# Mutating a minibinder against a TfoX N-terminal domain-containing protein

The starting design is a helical minibinder of 81 residues, modelled against a TfoX N-terminal domain-containing protein.

Target sequence: MSYNEKLADRVRELLAASTHKVEEKKMFGGLCFMVNDKMCVGVRPDTMMVRLDPSLSDTLPEEEECTPMIHGGRTMAGYFFVSDTVLQTKKQLEHWIKMALEFNRIAKPSKKK

Starting design: SRSRRRAMRRLRRRFRRRVRRRFPGGVDRRIFRKVERLMLRVFRKTGSAREALEIALDGLETTDGEDEVDTYIDTVENALD

In silico complex, binder last:
């Protein structure tokens, strides 16, 4: 499995500026950034996975360019794919990272550890 | 229930067959057991053997070690709720 390394570098820089604890783990076919022991953002070959409030599943795709994440044939509630084609500028990327970090503060913590 | 237990036995056999085919060099026993337990939990929650099997196989294919598997499992389980 590979991932978009330039996008991962951009995400890494933004998270380092905005958070205190970031870990990187390969899963879901990409490089996932755990923030404060919670899944936050994942960089894949052509998309970025973002974790947001599950209640946005029905409305966010109508208002933003993203799709619900399907994994193993199942919708992963609160997870969305964003195409790298709408993450070209720093402002575009910051928009999605800010949303992900806002949800991360209230997301359920990891059960491991 | 008897019917659920039989379905779970069949699912475990399917999983073992697919893992042998996909990973002929074998899979670490600790990782295998963790992913098998996740598979069964997904099946109990969803009723879908297909979804459960695919989530388990993807966990084995897309992670780079036991720590990543633990995080994958936690992430999937949180999304099931």
């Amino acid at each position: 499995m590979s991932y978009n390394e330039k996008l991962a570098d951009r995400v890494r820089e933004l998270l380092a500026a905005s958070t205190h604890k970031v870990e990187e783990k390969k899963m879901f076919g990409g490089l996932c950034f755990m923030v404060n022991d919670k899944m936050c953002v994942g960089v894949r070959p052509d998309t970025m996975m973002v974790r947001l409030d599950p209640s946005l599943s029905d409305t966010l795709p109508e208002e933003e360019e993203c799709t619900p994440m399907i994994h193993g044939g199942r919708t992963m509630a609160g997870y969305f794919f964003v195409s790298d084609t709408v993450l070209q500028t720093k402002k575009q990327l910051e928009h999605w990272i800010k949303m992900a970090l806002e949800f991360n503060r209230i997301a359920k913590p990891s059960k491991k550890k | 229930s008897r019917s659920r237990r039989r379905a779970m036995r069949r699912l475990r056999r399917r999983f073992r067959r697919r893992v042998r085919r996909r990973f002929p060099g074998g899979v670490d026993r600790r990782i295998f057991r963790k992913v098998e337990r996740l598979m069964l939990r997904v099946f109990r929650k969803t009723g879908s053997a297909r979804e459960a099997l695919e989530i388990a196989l993807d966990g084995l294919e897309t992670t780079d070690g036991e720590d990543e598997v633990d995080t994958y499992i936690d992430t999937v389980e949180n999304a099931l709720d």

Binder helices 3 and 4 make most of the contacts. Binder Tyr72, Thr75 and Val76 gather around target Phe28, while binder Asp64 and Asp67 pair with target Lys26 and Lys25. Binder Thr46, Glu51, Glu54 and Asp58 lie along the target loop from His71 to Arg74.

All structures and effects on binding here are computed predictions, not laboratory measurements. Every mutation is made in the binder, starting from the best design so far.

## Thr46→Val

Does Thr46→Val leave binding unchanged?

Result: No, predicted binding goes up, and the mutation is kept. Both side chains rest against target Arg74 from helix 2. Swapping a hydroxyl for a methyl may better suit the arginine's hydrocarbon stem. Elsewhere, binder Ala79 gains contact with target Tyr79, and binder Asp74 leaves target Ser110.

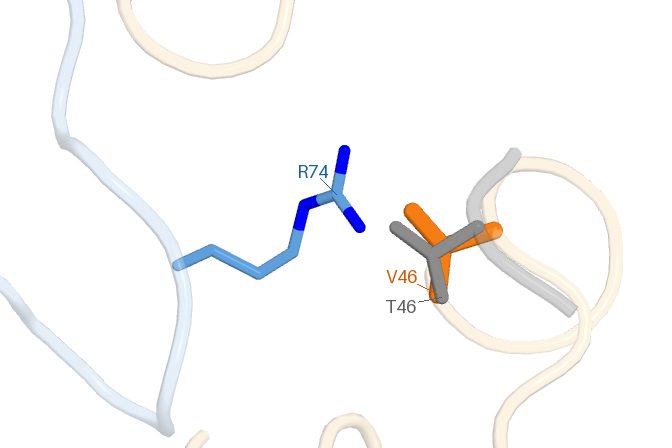
Thr46→Val beside target Arg74, with the old side chain gray, the new one orange and target residues blue. These views use one predicted model apiece and draw its polar contacts as dashes; some don't hold up in repeat predictions, and the text doesn't count them.

## Glu51→Thr + Val76→His

Does the Glu51→Thr + Val76→His variant outperform the best design so far?

Result: No, it is predicted to bind far worse, with no reliable placement on the target. Glu51 in helix 3 had a salt bridge to target Arg74, and Val76 in helix 4 touched target Phe28. A larger, polar histidine may fit poorly against that ring, but the two effects cannot be separated.

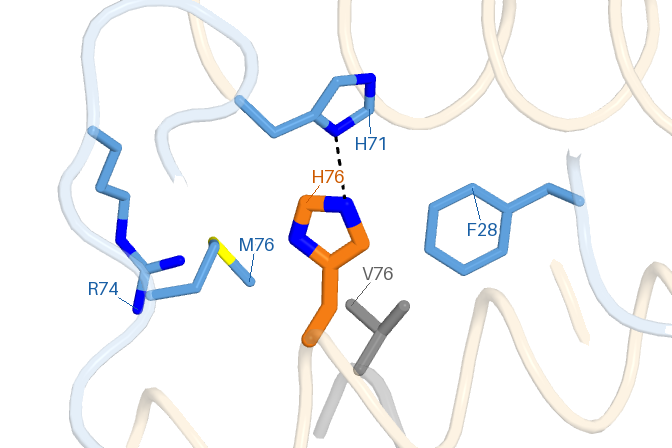
Val76→His with target Phe28, His71, Arg74 and Met76.

## Glu68→Arg + Asp74→Asn

What is the best estimate for Glu68→Arg + Asp74→Asn: stronger, weaker or preserved binding?

Result: Much weaker, by this estimate, and the binding position becomes uncertain. In helix 4, Glu68 lay against target Lys25 and Lys26, and Asp74 hydrogen-bonded to the backbone of target Lys111. Removing two negative charges and adding a positive one near lysines is plausibly unfavorable.

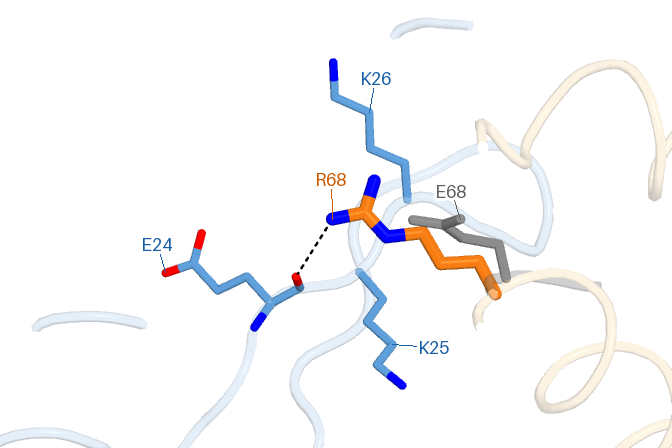
Glu68→Arg with target Glu24, Lys25 and Lys26.

## Thr71→Ser

If Thr71→Ser were made, would binding suffer?

Result: Yes, predicted binding would suffer badly, and no dependable complex emerges. Thr71 in helix 4 hydrogen-bonded to target Lys25 and touched target Met27 and Met34. Serine retains the hydroxyl but lacks the methyl, so reduced packing may matter in this setting, though that hardly explains so large a drop.

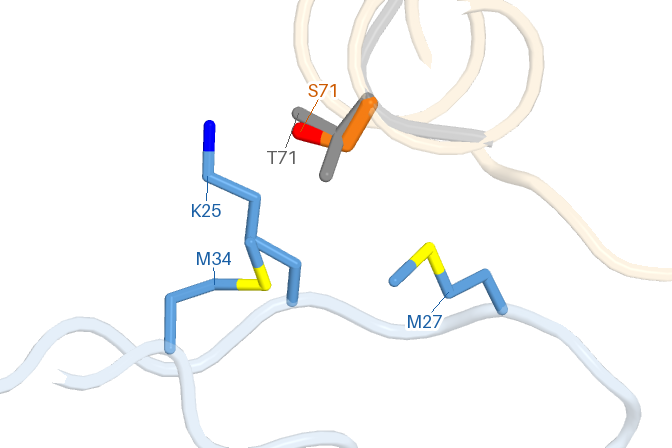
Thr71→Ser, laid onto the earlier design's pose, with target Lys25, Met27 and Met34.

## Thr71→Ser + Thr75→Val

Consider Thr71→Ser + Thr75→Val. Does it raise, lower or preserve binding?

Result: It raises predicted binding, and both mutations are kept. Ser71 holds the hydrogen bond to target Lys25 and touches Met27, but not Met34. One turn along, Val75 retains threonine's contacts with target Phe28 and Tyr79 and adds target Met39. Since Ser71 alone fared poorly, valine makes the difference here, probably because it suits this hydrophobic patch.

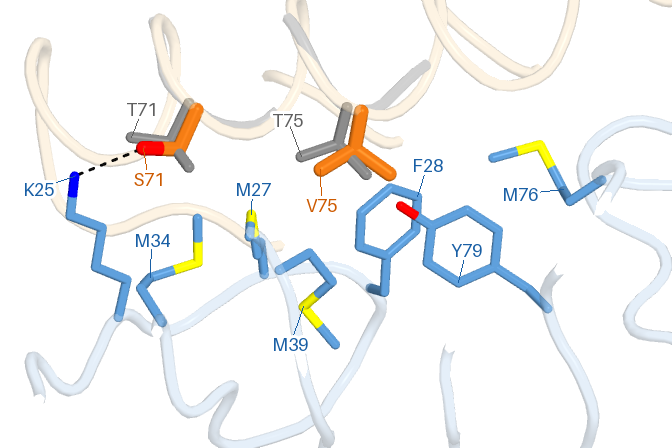
Thr71→Ser + Thr75→Val with target Lys25, Met27, Phe28, Met34, Met39, Met76 and Tyr79.

## Asp67→Tyr + Tyr72→Asp

What would you expect Asp67→Tyr + Tyr72→Asp to do to binding, if anything?

Result: Probably weaken it greatly, as the model finds no convincing fit. Asp67 formed a salt bridge with target Lys25. Tyr72 covered target Met27 and Phe28 and hydrogen-bonded to target His71. The swap removes a charge partner from the lysine and puts a charge beside nonpolar side chains, and either could be costly.

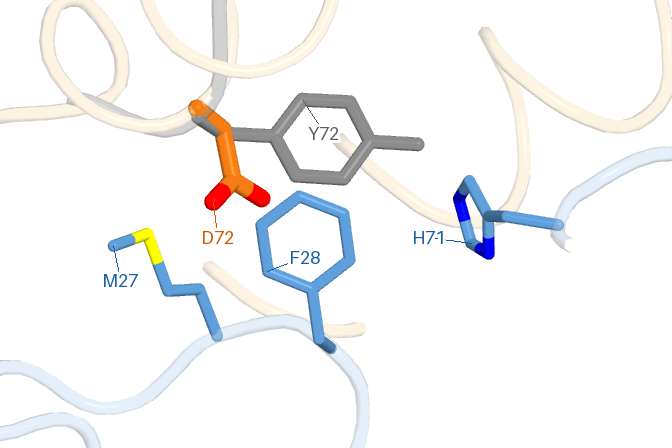
Tyr72→Asp, laid onto the earlier design's pose, with target Met27, Phe28 and His71.

## Glu51→Leu + Ile55→Thr

Does Glu51→Leu + Ile55→Thr leave binding unchanged?

Result: No, computed binding goes down sharply. Glu51 touched target Gly72, Gly73 and Arg74, whereas leucine reaches only Gly72. Ile55 grazed target His71 and Gly72, and threonine grazes just His71. Binder Asp58 also loses its hydrogen bond to His71, and binder Ala79 leaves target Tyr79. Helix 3 seems to hold this loop more loosely.

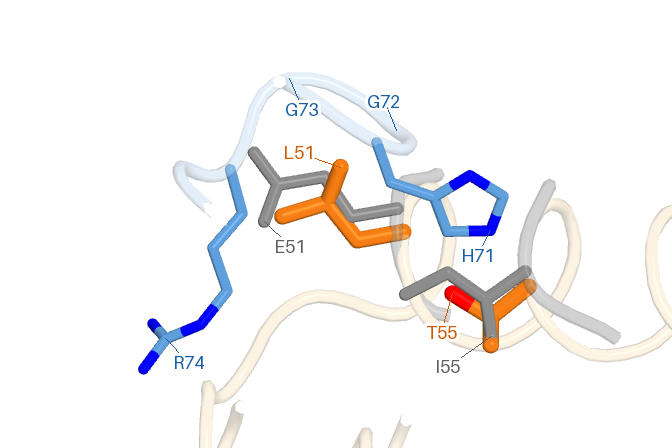
Glu51→Leu + Ile55→Thr with target His71, Gly72, Gly73 and Arg74.

## Val46→Ile + Ser71→Lys

Does the Val46→Ile + Ser71→Lys variant outperform the best design so far?

Result: No, it falls far short in prediction, without a trustworthy binding position. Isoleucine adds bulk where Val46 met target Arg74. Lysine puts a long, positive side chain where Ser71 hydrogen-bonded to target Lys25. Repulsion between the lysines is a plausible cause, though neither mutation is tested alone.

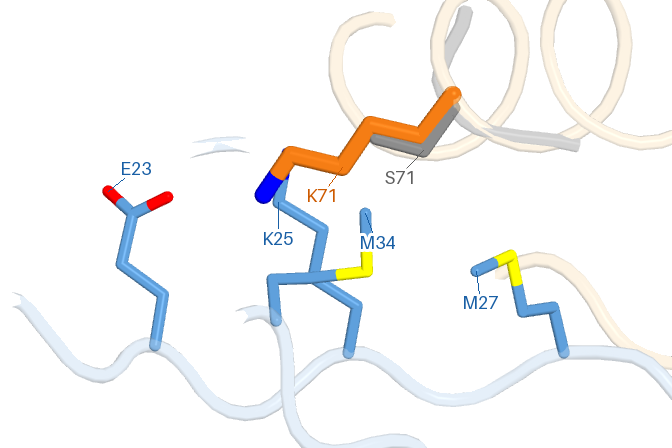
Ser71→Lys, laid onto the earlier design's pose, with target Glu23, Lys25, Met27 and Met34.

## Thr63→Glu + Asp67→Gln

By your best estimate, does Thr63→Glu + Asp67→Gln strengthen, weaken or preserve binding?

Result: It weakens predicted binding considerably. Thr63, in the loop before helix 4, touched target Met27, but glutamate finds no stable partner. Neutral Gln67 only brushes target Lys25, where aspartate made a salt bridge. Binder Asp64 also loses its salt bridge to target Lys26, and binder Thr62 leaves target Gly29, suggesting that this whole edge loosens.

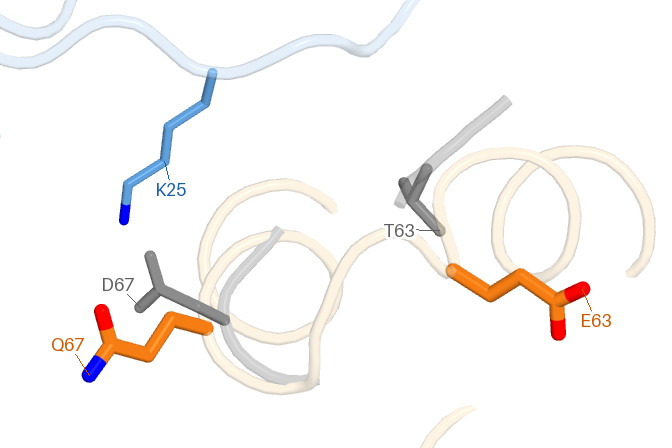
Thr63→Glu + Asp67→Gln near target Lys25, with the old binder laid onto the new pose.

## Met8→Glu + Val46→Thr + Val75→Thr

If Met8→Glu + Val46→Thr + Val75→Thr were made, would binding suffer?

Result: Yes, it is expected to suffer. Position 8 in helix 1 has no lasting target contact either way. Thr46 still meets target Arg74, and Thr75 still meets target Phe28, Met39 and Tyr79, so lost contacts do not explain the decline. The added hydroxyls may suit these surfaces less well than methyls, although Glu8 could also contribute.

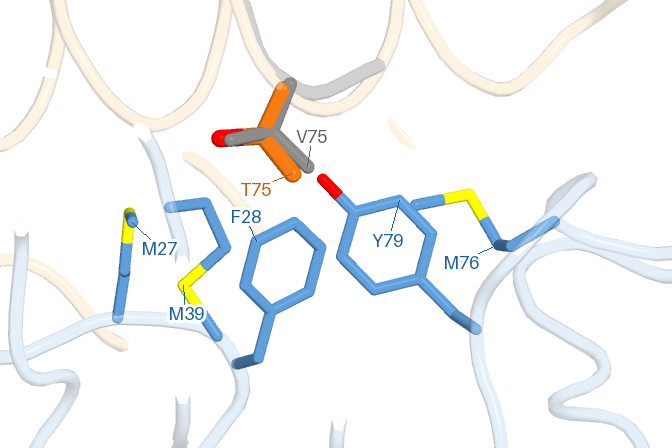
Val75→Thr with target Met27, Phe28, Met39, Met76 and Tyr79.

## Val75→Ala

Consider Val75→Ala. Does it raise, lower or preserve binding?

Result: It lowers predicted binding steeply, and the binder has no settled position. Alanine is nonpolar but lacks the branches with which valine reached target Phe28, Met39 and Tyr79. This site apparently needs enough volume as well as hydrophobic character.

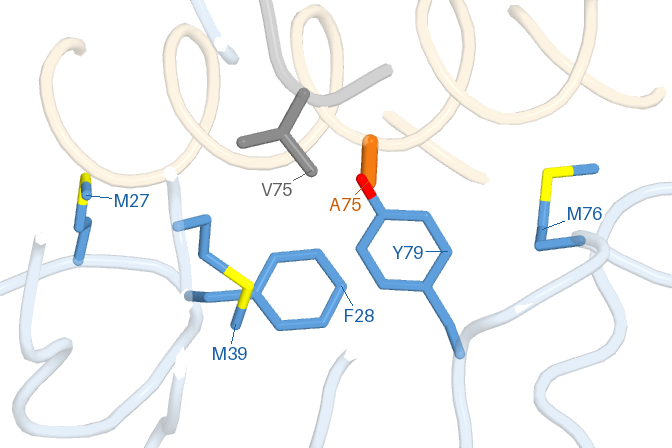
Val75→Ala with target Met27, Phe28, Met39, Met76 and Tyr79.

## Asp58→Tyr + Asp74→Trp + Val75→Phe

What would you expect from Asp58→Tyr + Asp74→Trp + Val75→Phe?

Result: Probably much weaker binding, with no credible complex predicted. Asp58 hydrogen-bonded to target His71, Asp74 touched target Lys111, and Val75 sat against target Phe28, Met39 and Tyr79. Three large rings may crowd the interface, and two negative charges go too, so no single mutation can be blamed.

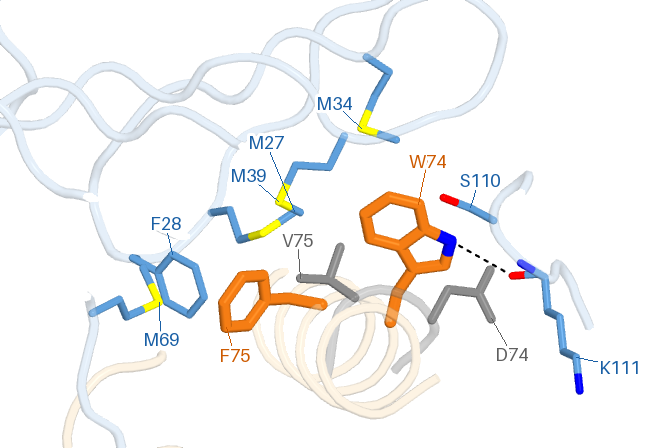
Asp74→Trp + Val75→Phe with target Met27, Phe28, Met34, Met39, Met69, Ser110 and Lys111.

## Gly65→Thr + Asn78→Asp

Does Gly65→Thr + Asn78→Asp leave binding unchanged?

Result: No, modelled binding goes up, and both mutations are kept. Asn78 in helix 4 only skimmed target Arg51 and Lys108, whereas aspartate forms a salt bridge with Arg51. Position 65 makes no consistent target contact, but replacing glycine may stiffen its loop, and nearby binder Thr62 gains packing with target Met27 and Phe28. This variant cannot show which change matters.

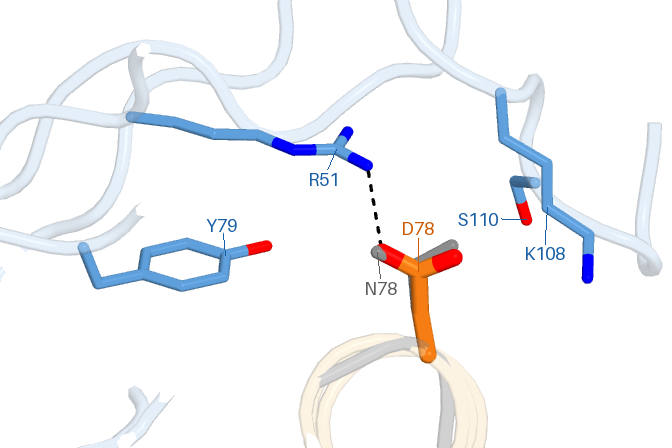
Asn78→Asp with target Arg51, Tyr79, Lys108 and Ser110.

## Leu38→Phe + Met39→Leu + Glu51→Ser

Does the Leu38→Phe + Met39→Leu + Glu51→Ser variant outperform the best design so far?

Result: Yes, it is predicted to bind better, and all three mutations are kept. Binder positions 38 and 39, in helix 2, stay off the interface. Ser51 preserves contact with target Arg74 and adds a hydrogen bond to the backbone of target Gly72, while binder Ile55 settles against target His71. A small hydroxyl side chain may let the loop approach closely, though helix 2 could contribute indirectly.

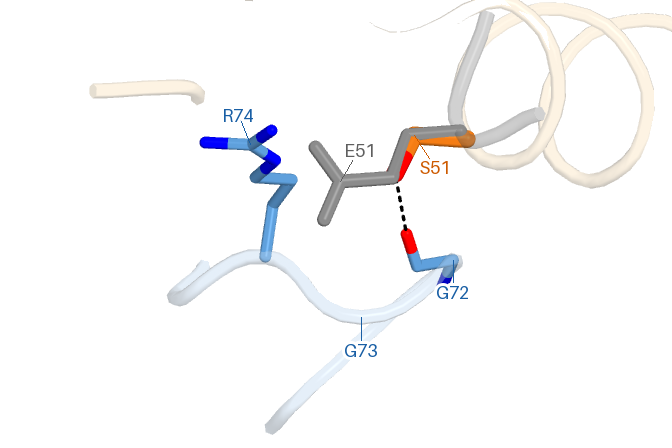
Glu51→Ser with target Gly72, Gly73 and Arg74.

## Ile55→Val + Asp74→Glu

What is the best estimate for Ile55→Val + Asp74→Glu: stronger, weaker or preserved binding?

Result: About the same, by this estimate, so neither mutation is adopted. Val55 keeps target His71 but loses Gly72. The longer Glu74 packs against target Ser110 and Lys111, which aspartate hardly reached, and hydrogen-bonds to the Lys111 backbone. Binder Leu80 and Asp81 also gain contacts, while binder Thr62 leaves target Met27. The gains and losses may cancel.

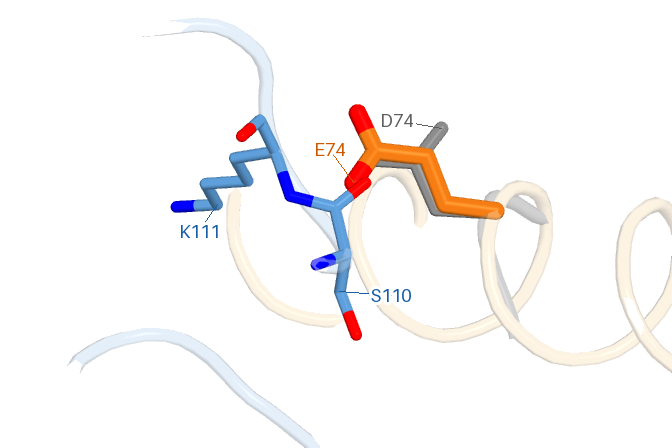
Asp74→Glu with target Ser110 and Lys111.

## Asp78→Asn

If Asp78→Asn were made, would binding suffer?

Result: No, predicted binding would hold roughly steady, and the design keeps Asp78. Asparagine gives up the salt bridge to target Arg51, and binder Thr62 loses contact with target Met27. The bridge therefore seems dispensable here. That hints that Thr65 contributed to the earlier gain, though other residues have changed since.

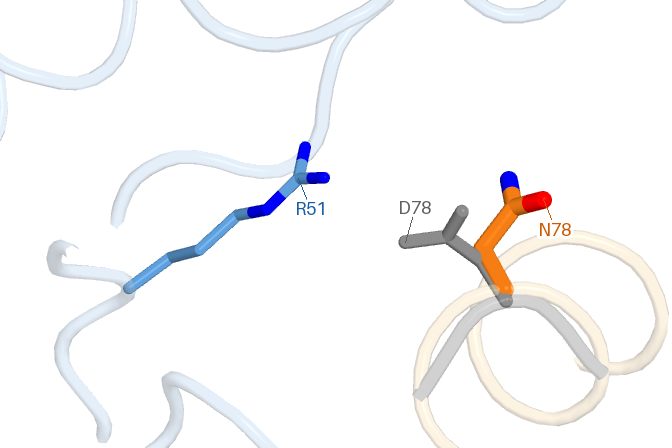
Asp78→Asn with target Arg51.

## The resulting design

The best design overall carries Leu38→Phe + Met39→Leu + Thr46→Val + Glu51→Ser + Gly65→Thr + Thr71→Ser + Thr75→Val + Asn78→Asp. It is predicted to bind far better than the start, with a confidently modelled interface.

Final design: SRSRRRAMRRLRRRFRRRVRRRFPGGVDRRIFRKVERFLLRVFRKVGSARSALEIALDGLETTDTEDEVDSYIDVVEDALD

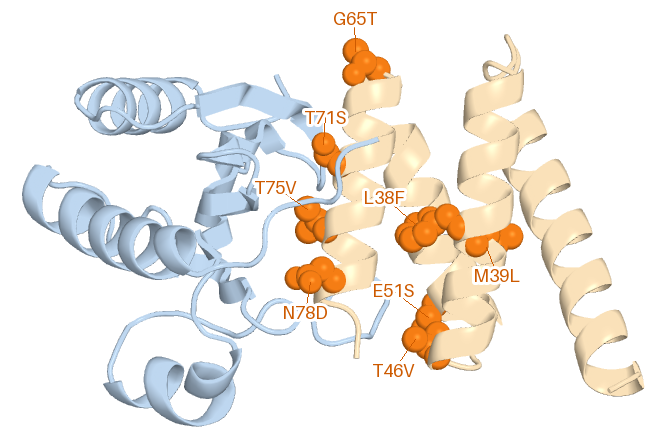
The whole final complex, with the target pale blue, the binder pale orange and side chains that differ from the start as orange spheres.

## What this target wants

The predictions favor a snug hydrophobic center around target Phe28, supplied by binder Tyr72, Val75 and Val76. Position 75 has the clearest preference: valine does better than polar threonine or small alanine, and the variant containing phenylalanine fares poorly.

Beside target Lys25 and Lys26, they favor acidic binder residues at 64, 67 and 68, with a small hydrogen-bonding side chain at 71. Serine serves there when paired with Val75.

Along the target loop from His71 to Arg74, they favor binder Val46 against the arginine, Ser51 bonding to the backbone and Asp58 bonding to the histidine. Only Val46 is tested alone. Binder position 78 tolerates aspartate or asparagine, and 74 accepts glutamate alongside Val55.

The predictions argue against positive charges near the target's lysines, charged or polar replacements around its Phe28, and several bulky rings added together, though much of this evidence comes from combined mutations. An extra salt bridge or hydrogen bond does not by itself ensure better predicted binding.